Q: What surface does this minibinder cover on its target, the FHA domain-containing protein from Atopobiaceae?

Target sequence: MLIDRQSGRTYTASAPRTVIGRERTPGGVVLHDPNVSRSHAELSHDGQGWRIRDLNSTNGTLVNDVDVDECPLRDGDLITLGLTNLEFREN

Starting binder sequence: SNLTARQQEQLRTQFLLARAAIERKARRFARQPGGRRAFERWLRGFSRRLFDDLEDQYGREAAIAVMRRLFQ

Co-folded model of the target and the binder:
Amino acid sequence: MLIDRQSGRTYTASAPRTVIGRERTPGGVVLHDPNVSRSHAELSHDGQGWRIRDLNSTNGTLVNDVDVDECPLRDGDLITLGLTNLEFREN
Amino acid sequence: SNLTARQQEQLRTQFLLARAAIERKARRFARQPGGRRAFERWLRGFSRRLFDDLEDQYGREAAIAVMRRLFQ
Repeated sequence: MLIDRQSGRTYTASAPRTVIGRERTPGGVVLHDPNVSRSHAELSHDGQGWRIRDLNSTNGTLVNDVDVDECPLRDGDLITLGLTNLEFREN
Repeated sequence: SNLTARQQEQLRTQFLLARAAIERKARRFARQPGGRRAFERWLRGFSRRLFDDLEDQYGREAAIAVMRRLFQ
């Protein structure tokens, strides 16, 4: 589950993959932030846990303020895409 | 030139975020062997992606203006 820290709005990540971006995709998370790429990042479950991967976004993907290409996610991690801040929650 | 005040503010934000992204990648790649070459390759891809995204959202003139400011 992803929680927008500014609005409190929640989004559900669907296994095995969820694309996060400005453009609508089947089962994806749509962010209405012009600073977010059309297909910005992808959440996936690899059998051991959730991971986030940057999809060559324009402004990059930050996890806990660190610029990442791909990394595992832990409960409470902060994901930043453009100006959007999402908290990752496992439950 | 026919951009709304909201679009002009959005373009200022896009410029600032793009500059920050370039600075972060420059620092990150500077810590790696062969990092200068990797940064240059990334920067070429970045420039193309940014231009295409800005053109799609705000039109060609706005995209050119932002790129000019970023890369003078």

A: It covers a patch of loops. The binder's first helix runs past the target's Pro34, Asn35, Leu83 and Asn59 toward the acidic Asp67 and Asp69. Its second helix lies against the target's Asn56 and Thr58 and the basic Arg22 and Arg38. All structures and binding outcomes here are computed, and none has been checked by experiment.

Q: The first step is A21V. The binder's Ala21, on the first helix, rests against the target's Asn59. What happens?

A: Predicted binding is much stronger, and this becomes the parent sequence, the best design so far, on which further mutations are made. Val21 still touches Asn59, and its extra methyl groups may fill the space more snugly. Elsewhere, the binder gains hydrogen bonds from Arg49 to the target's Ser57 backbone and from Asp53 to Thr58, plus a salt bridge from Asp56 to Arg22, while its Lys25 loses the one to Asp69. The second helix may be seating better.

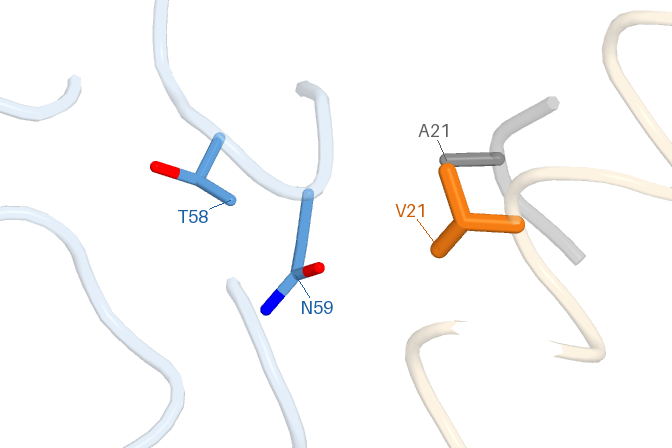
A21V beside the target's Thr58 and Asn59, with the old side chain gray, the new one orange and target residues blue. These views use one predicted model apiece and draw its polar contacts as dashes; the text counts only contacts that most of the models share.

Q: What about R49T+Q57W? The binder's Arg49 hydrogen-bonds to the target's Asn56 and Ser57 and touches Thr58. Its Gln57 lies against Arg22 and Pro34, bonding to the proline's backbone.

A: The pair ranks far worse, with no reliable bound arrangement. Threonine probably cannot match arginine's reach, and tryptophan may crowd the space that glutamine fits. Either could be responsible.

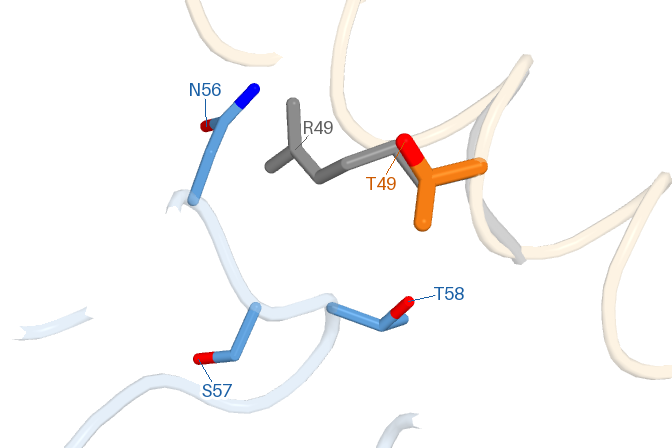
R49T near the target's Asn56, Ser57 and Thr58, with the variant overlaid on the parent's pose.

Q: Next is L17Y. The binder's Leu17 nestles among the target's Asn35, Asn59, Gly82 and Leu83. How does tyrosine fare?

A: It comes out far behind in the prediction. Tyr17 keeps those neighbors and even adds a hydrogen bond to the Gly82 backbone, so its own contacts do not explain the drop. The ring may be too bulky and nudge the binder aside, since its Gln14 loses packing on Asn35 and its Gln57 on Pro34.

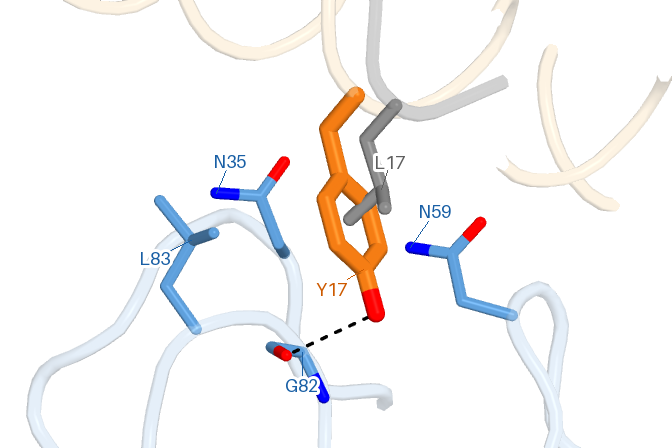
L17Y among the target's Asn35, Asn59, Gly82 and Leu83.

Q: And L50V, where the binder's Leu50 presses against the target's Thr58 from the second helix?

A: That is predicted to weaken binding greatly, and the binder can no longer be placed with confidence. Valine is shorter and less suited to a helix, so it may leave Thr58 poorly covered or unsettle the binder itself.

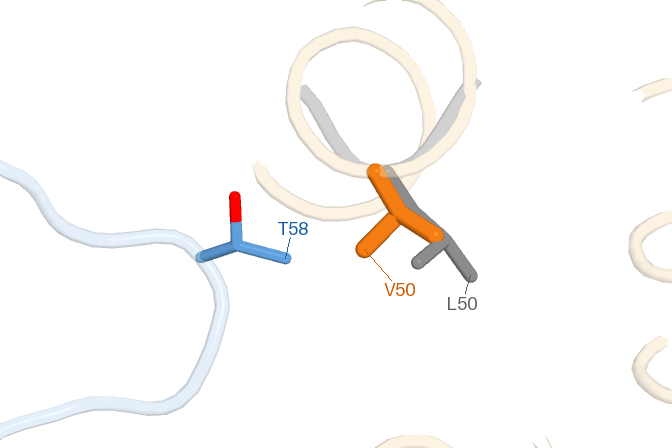
L50V next to the target's Thr58, with the variant superimposed on the parent's pose.

Q: The next step is R24K+Y58Q. The binder's Arg24 hydrogen-bonds to the target's Asn59 backbone, lies against Leu62 and forms a salt bridge with Asp67. Its Tyr58 only grazes Pro34.

A: Predicted binding is far weaker, and no dependable complex emerges. Lysine keeps the charge but lacks the broad guanidinium group that may let arginine engage Asn59 and Asp67 together. Tyr58 could also support the binder's fold, so the cause stays open.

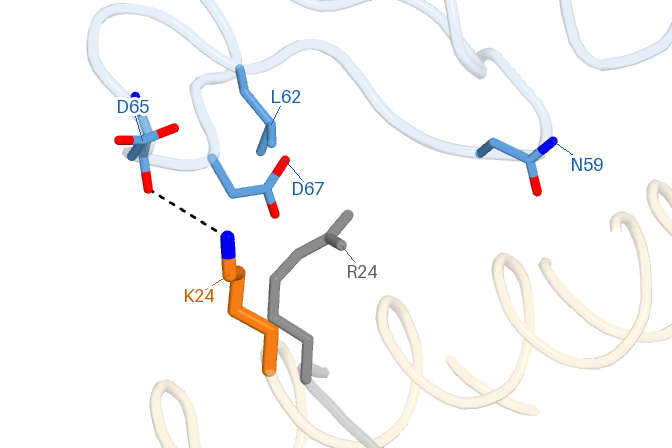
R24K with the target's Asn59, Leu62, Asp65 and Asp67.

Q: What does K25M+Y58L do? The binder's Lys25 has a salt bridge to the target's Asp67, and Tyr58 still just brushes Pro34.

A: It is computed to be highly unfavorable, leaving the binding position uncertain. Methionine cannot form that salt bridge. This step and the previous one both remove Tyr58, which raises suspicion about that residue without isolating it.

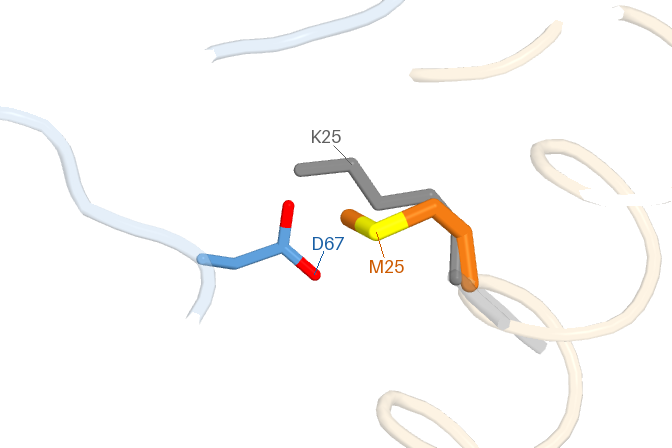
K25M near the target's Asp67, with the variant overlaid on the parent's pose.

Q: How about T13L? In the parent sequence, Thr13 makes only glancing contact with the target's Asn35 and Leu83.

A: Predicted binding is essentially unchanged, and the mutation is not kept. Leu13 does settle against Leu83, and the binder's Gln14 picks up contact with Pro34. This spot may be too exposed for extra nonpolar contact to matter much.

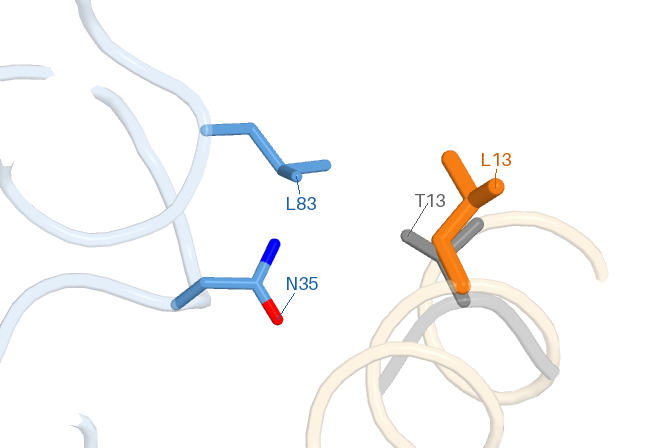
T13L beside the target's Asn35 and Leu83.

Q: Now R24L alone, replacing the binder arginine that engages the target's Asn59, Leu62 and Asp67.

A: It ranks worse. Leu24 still touches Asp67, but the salt bridge, the backbone hydrogen bond and the contact with Leu62 are gone. A short nonpolar side chain seems a poor partner for the oxygen atoms the target presents here.

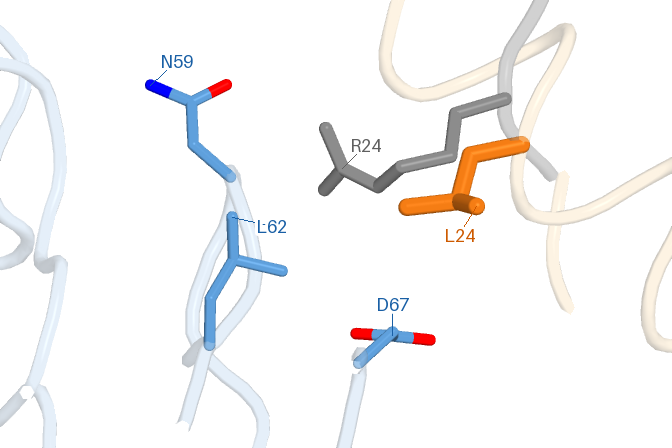
R24L facing the target's Asn59, Leu62 and Asp67.

Q: R24F+R49Q changes that same arginine along with the binder's Arg49, which hydrogen-bonds to the target's Asn56 and Ser57. What is the result?

A: The pair comes out far behind in the prediction, without a trustworthy docked structure. Phenylalanine offers neither charge nor a hydrogen-bond donor, and glutamine is shorter than arginine. Both helices may lose a polar anchor at once.

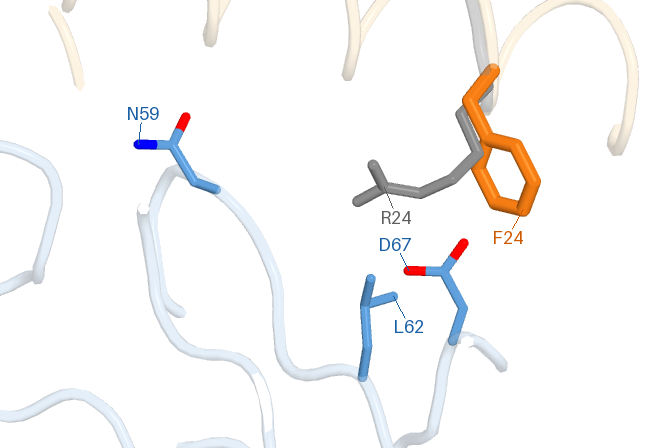
R24F near the target's Asn59, Leu62 and Asp67, with the variant set onto the parent's pose.

Q: What about L17I, an isomer of the leucine that sits among the target's Asn35, Asn59, Gly82 and Leu83?

A: Predicted binding is weaker. Ile17 keeps Asn35 and Leu83 but no longer reaches Asn59 or Gly82. Isoleucine branches closer to the backbone, so together with the tyrosine result, this suggests a hollow that suits leucine's shape as well as its size.

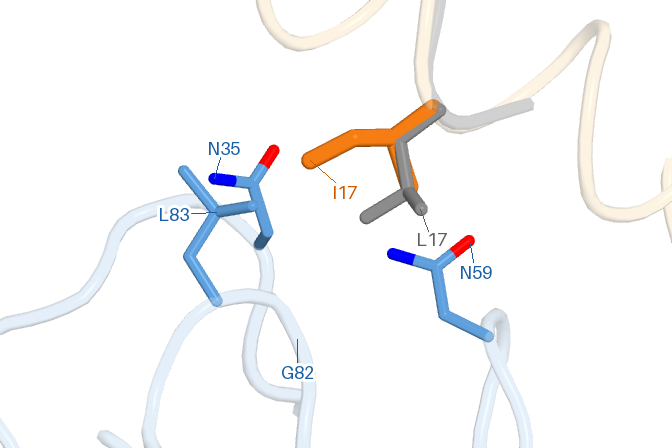
L17I among the target's Asn35, Asn59, Gly82 and Leu83.

Q: Then comes Q14R+D56S. The binder's Gln14 hydrogen-bonds to the target's Pro34 backbone and touches Asn35. Its Asp56 forms salt bridges with Arg22 and Arg38.

A: This ranks far worse, and the prediction finds no convincing placement. Serine gives up the charge that matches those target arginines, while Arg14 may be too long for its spot. Their effects cannot be separated.

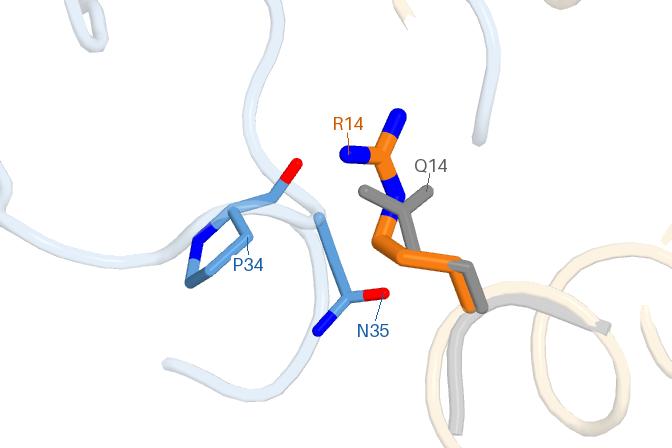
Q14R beside the target's Pro34 and Asn35, with the variant superimposed on the parent's pose.

Q: And Q14H+R48V? Gln14 has those same contacts with the target's Pro34 and Asn35, while the binder's Arg48 has no consistent contact with the target.

A: The pair is predicted to strengthen binding, and both mutations enter the parent sequence. His14 lies against Pro34 and Asn35 and hydrogen-bonds to Asn35, and the binder's Thr13 now rests on Leu83. A compact polar ring plausibly suits this loop. Val48 also stays clear of the target, but it could act through the binder's fold, so histidine cannot take sole credit.

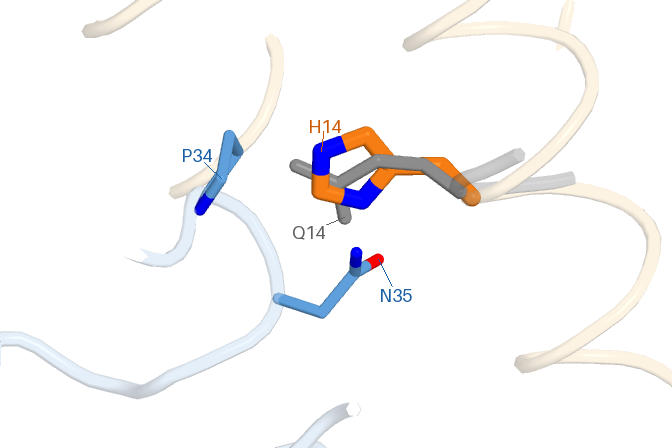
Q14H against the target's Pro34 and Asn35.

Q: The next step is K25F+D56N. The binder's Lys25 pairs with the target's Asp67, and its Asp56 with Arg22 and Arg38.

A: That is computed to be very unfavorable, with no well-defined binding mode. Asparagine keeps aspartate's shape without its charge, and phenylalanine is neutral too. Losing salt bridges at both ends of the interface is a likely reason, though neither loss is tested alone.

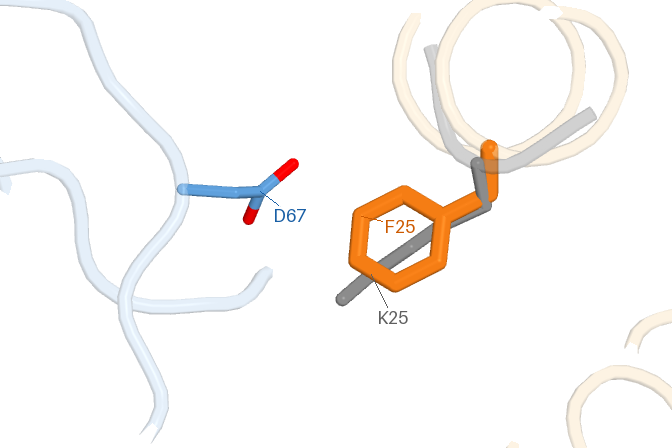
K25F near the target's Asp67, with the variant overlaid on the parent's pose.

Q: What of F46M+D56E? The binder's Phe46 lies on the target's Thr58, and Asp56 bridges to Arg22 and Arg38, also packing against the latter.

A: It comes out ahead in the prediction, so both mutations are carried forward. Met46 and Glu56 keep the same partners, and the binder's Arg49 stops touching Thr58, so the contacts do not account for the gain. Glutamate's longer reach and greater liking for helices could help, as could methionine's flexibility.

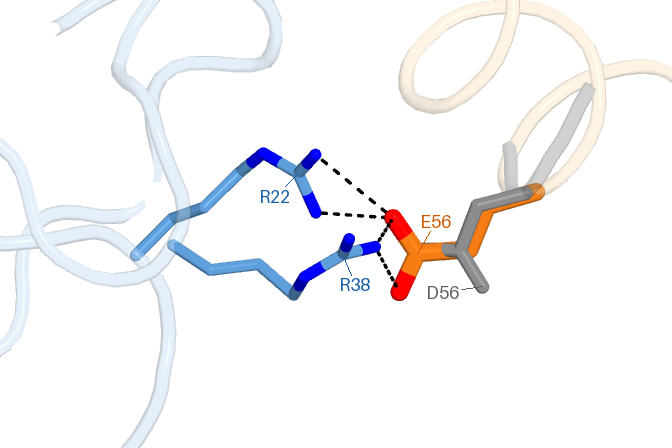
D56E with the target's Arg22 and Arg38.

Q: Now H14R+E56R. The binder's His14 sits against the target's Pro34 and Asn35, and Glu56 holds the salt bridges to Arg22 and Arg38.

A: Predicted binding is much weaker, and the complex cannot be modelled with confidence. Arg56 would face the target's own arginines, probably turning attraction into repulsion. Arg14 may contribute, but both of its appearances coincide with losing the acid at position 56.

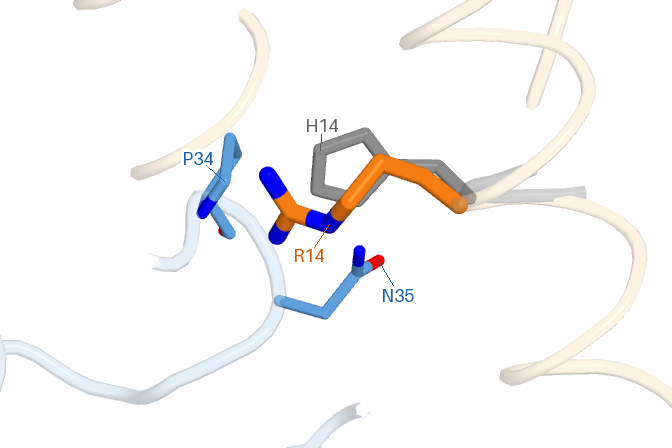
H14R beside the target's Pro34 and Asn35, with the variant set onto the parent's pose.

Q: How does R28Y fare? In the current parent sequence, Arg28 leans on the target's Asp67.

A: It ranks worse. Tyr28 makes no lasting contact with the target, and the binder's Glu56 loses its packing on Arg38, although His14 gains a hydrogen bond to the Pro34 backbone. A positive charge near this acidic patch may help even without a salt bridge.

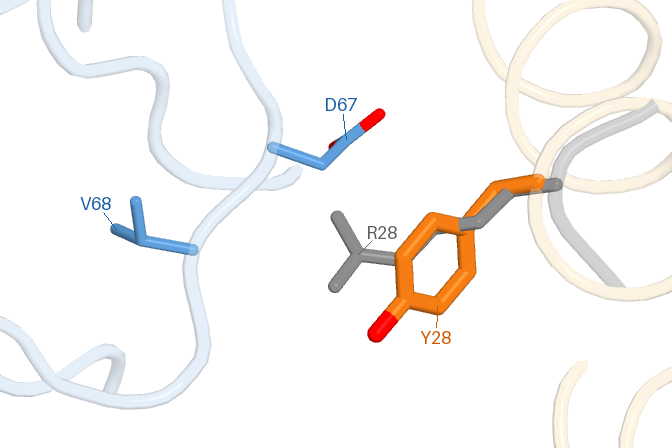
R28Y near the target's Asp67 and Val68.

Q: And L17R+D53K? Leu17 occupies the hollow formed by the target's Asn35, Asn59, Gly82 and Leu83. The binder's Asp53 has a salt bridge to Arg22 and a hydrogen bond to Thr58.

A: The pair is predicted to weaken binding sharply, with no credible bound structure. Arginine would push a long, charged side chain into a site that seems to prefer leucine, and lysine would put positive charge beside Arg22. Either might be enough.

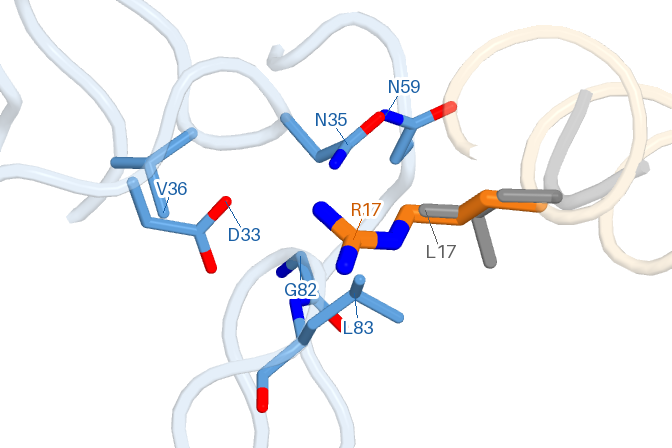
L17R among the target's Asp33, Asn35, Val36, Asn59, Gly82 and Leu83, with the variant overlaid on the parent's pose.

Q: Which design is best overall?

A: The one carrying Q14H+A21V+F46M+R48V+D56E. It ranks far better than the start, and its interface is predicted with confidence.

Final binder sequence: SNLTARQQEQLRTHFLLARAVIERKARRFARQPGGRRAFERWLRGMSVRLFDDLEEQYGREAAIAVMRRLFQ

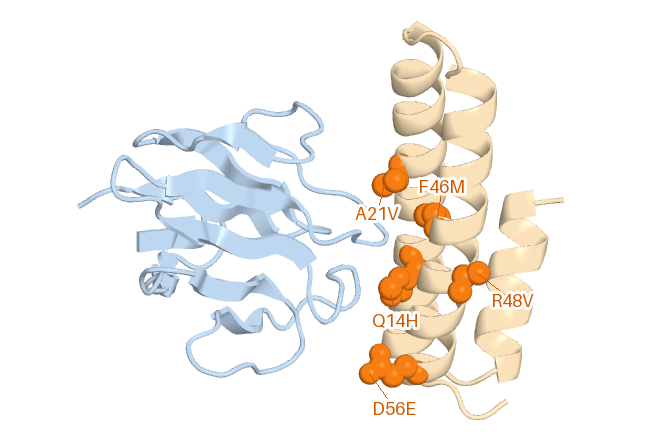
The whole final complex, with the target pale blue, the binder pale orange and the side chains that differ from the start as orange spheres.

Q: So what does this target want from a binder?

A: The predictions favor a closely fitted nonpolar center flanked by matching charges. In the center, they favor the binder's Leu17 in the hollow by the target's Gly82 and Leu83, Val21 against Asn59, and Leu50 on Thr58. Toward the target's Asp67, they favor long basic side chains, with Arg24 and Arg28 supported by single mutations. Toward Arg22 and Arg38, they favor acids at binder positions 53 and 56, though that evidence comes from paired mutations. The same caution applies to the binder's His14 by Asn35, Met46 on Thr58, Lys25 by Asp67, and Arg49 and Gln57, which hydrogen-bond to the target's backbone.

The predictions argue against enlarging or reshaping Leu17, shortening Leu50, stripping charge from either flank, or pointing basic residues at the target's arginines. Added contact alone is not enough, since leucine at position 13 brings no predicted gain and tyrosine at 17 ranks far worse despite its new hydrogen bond.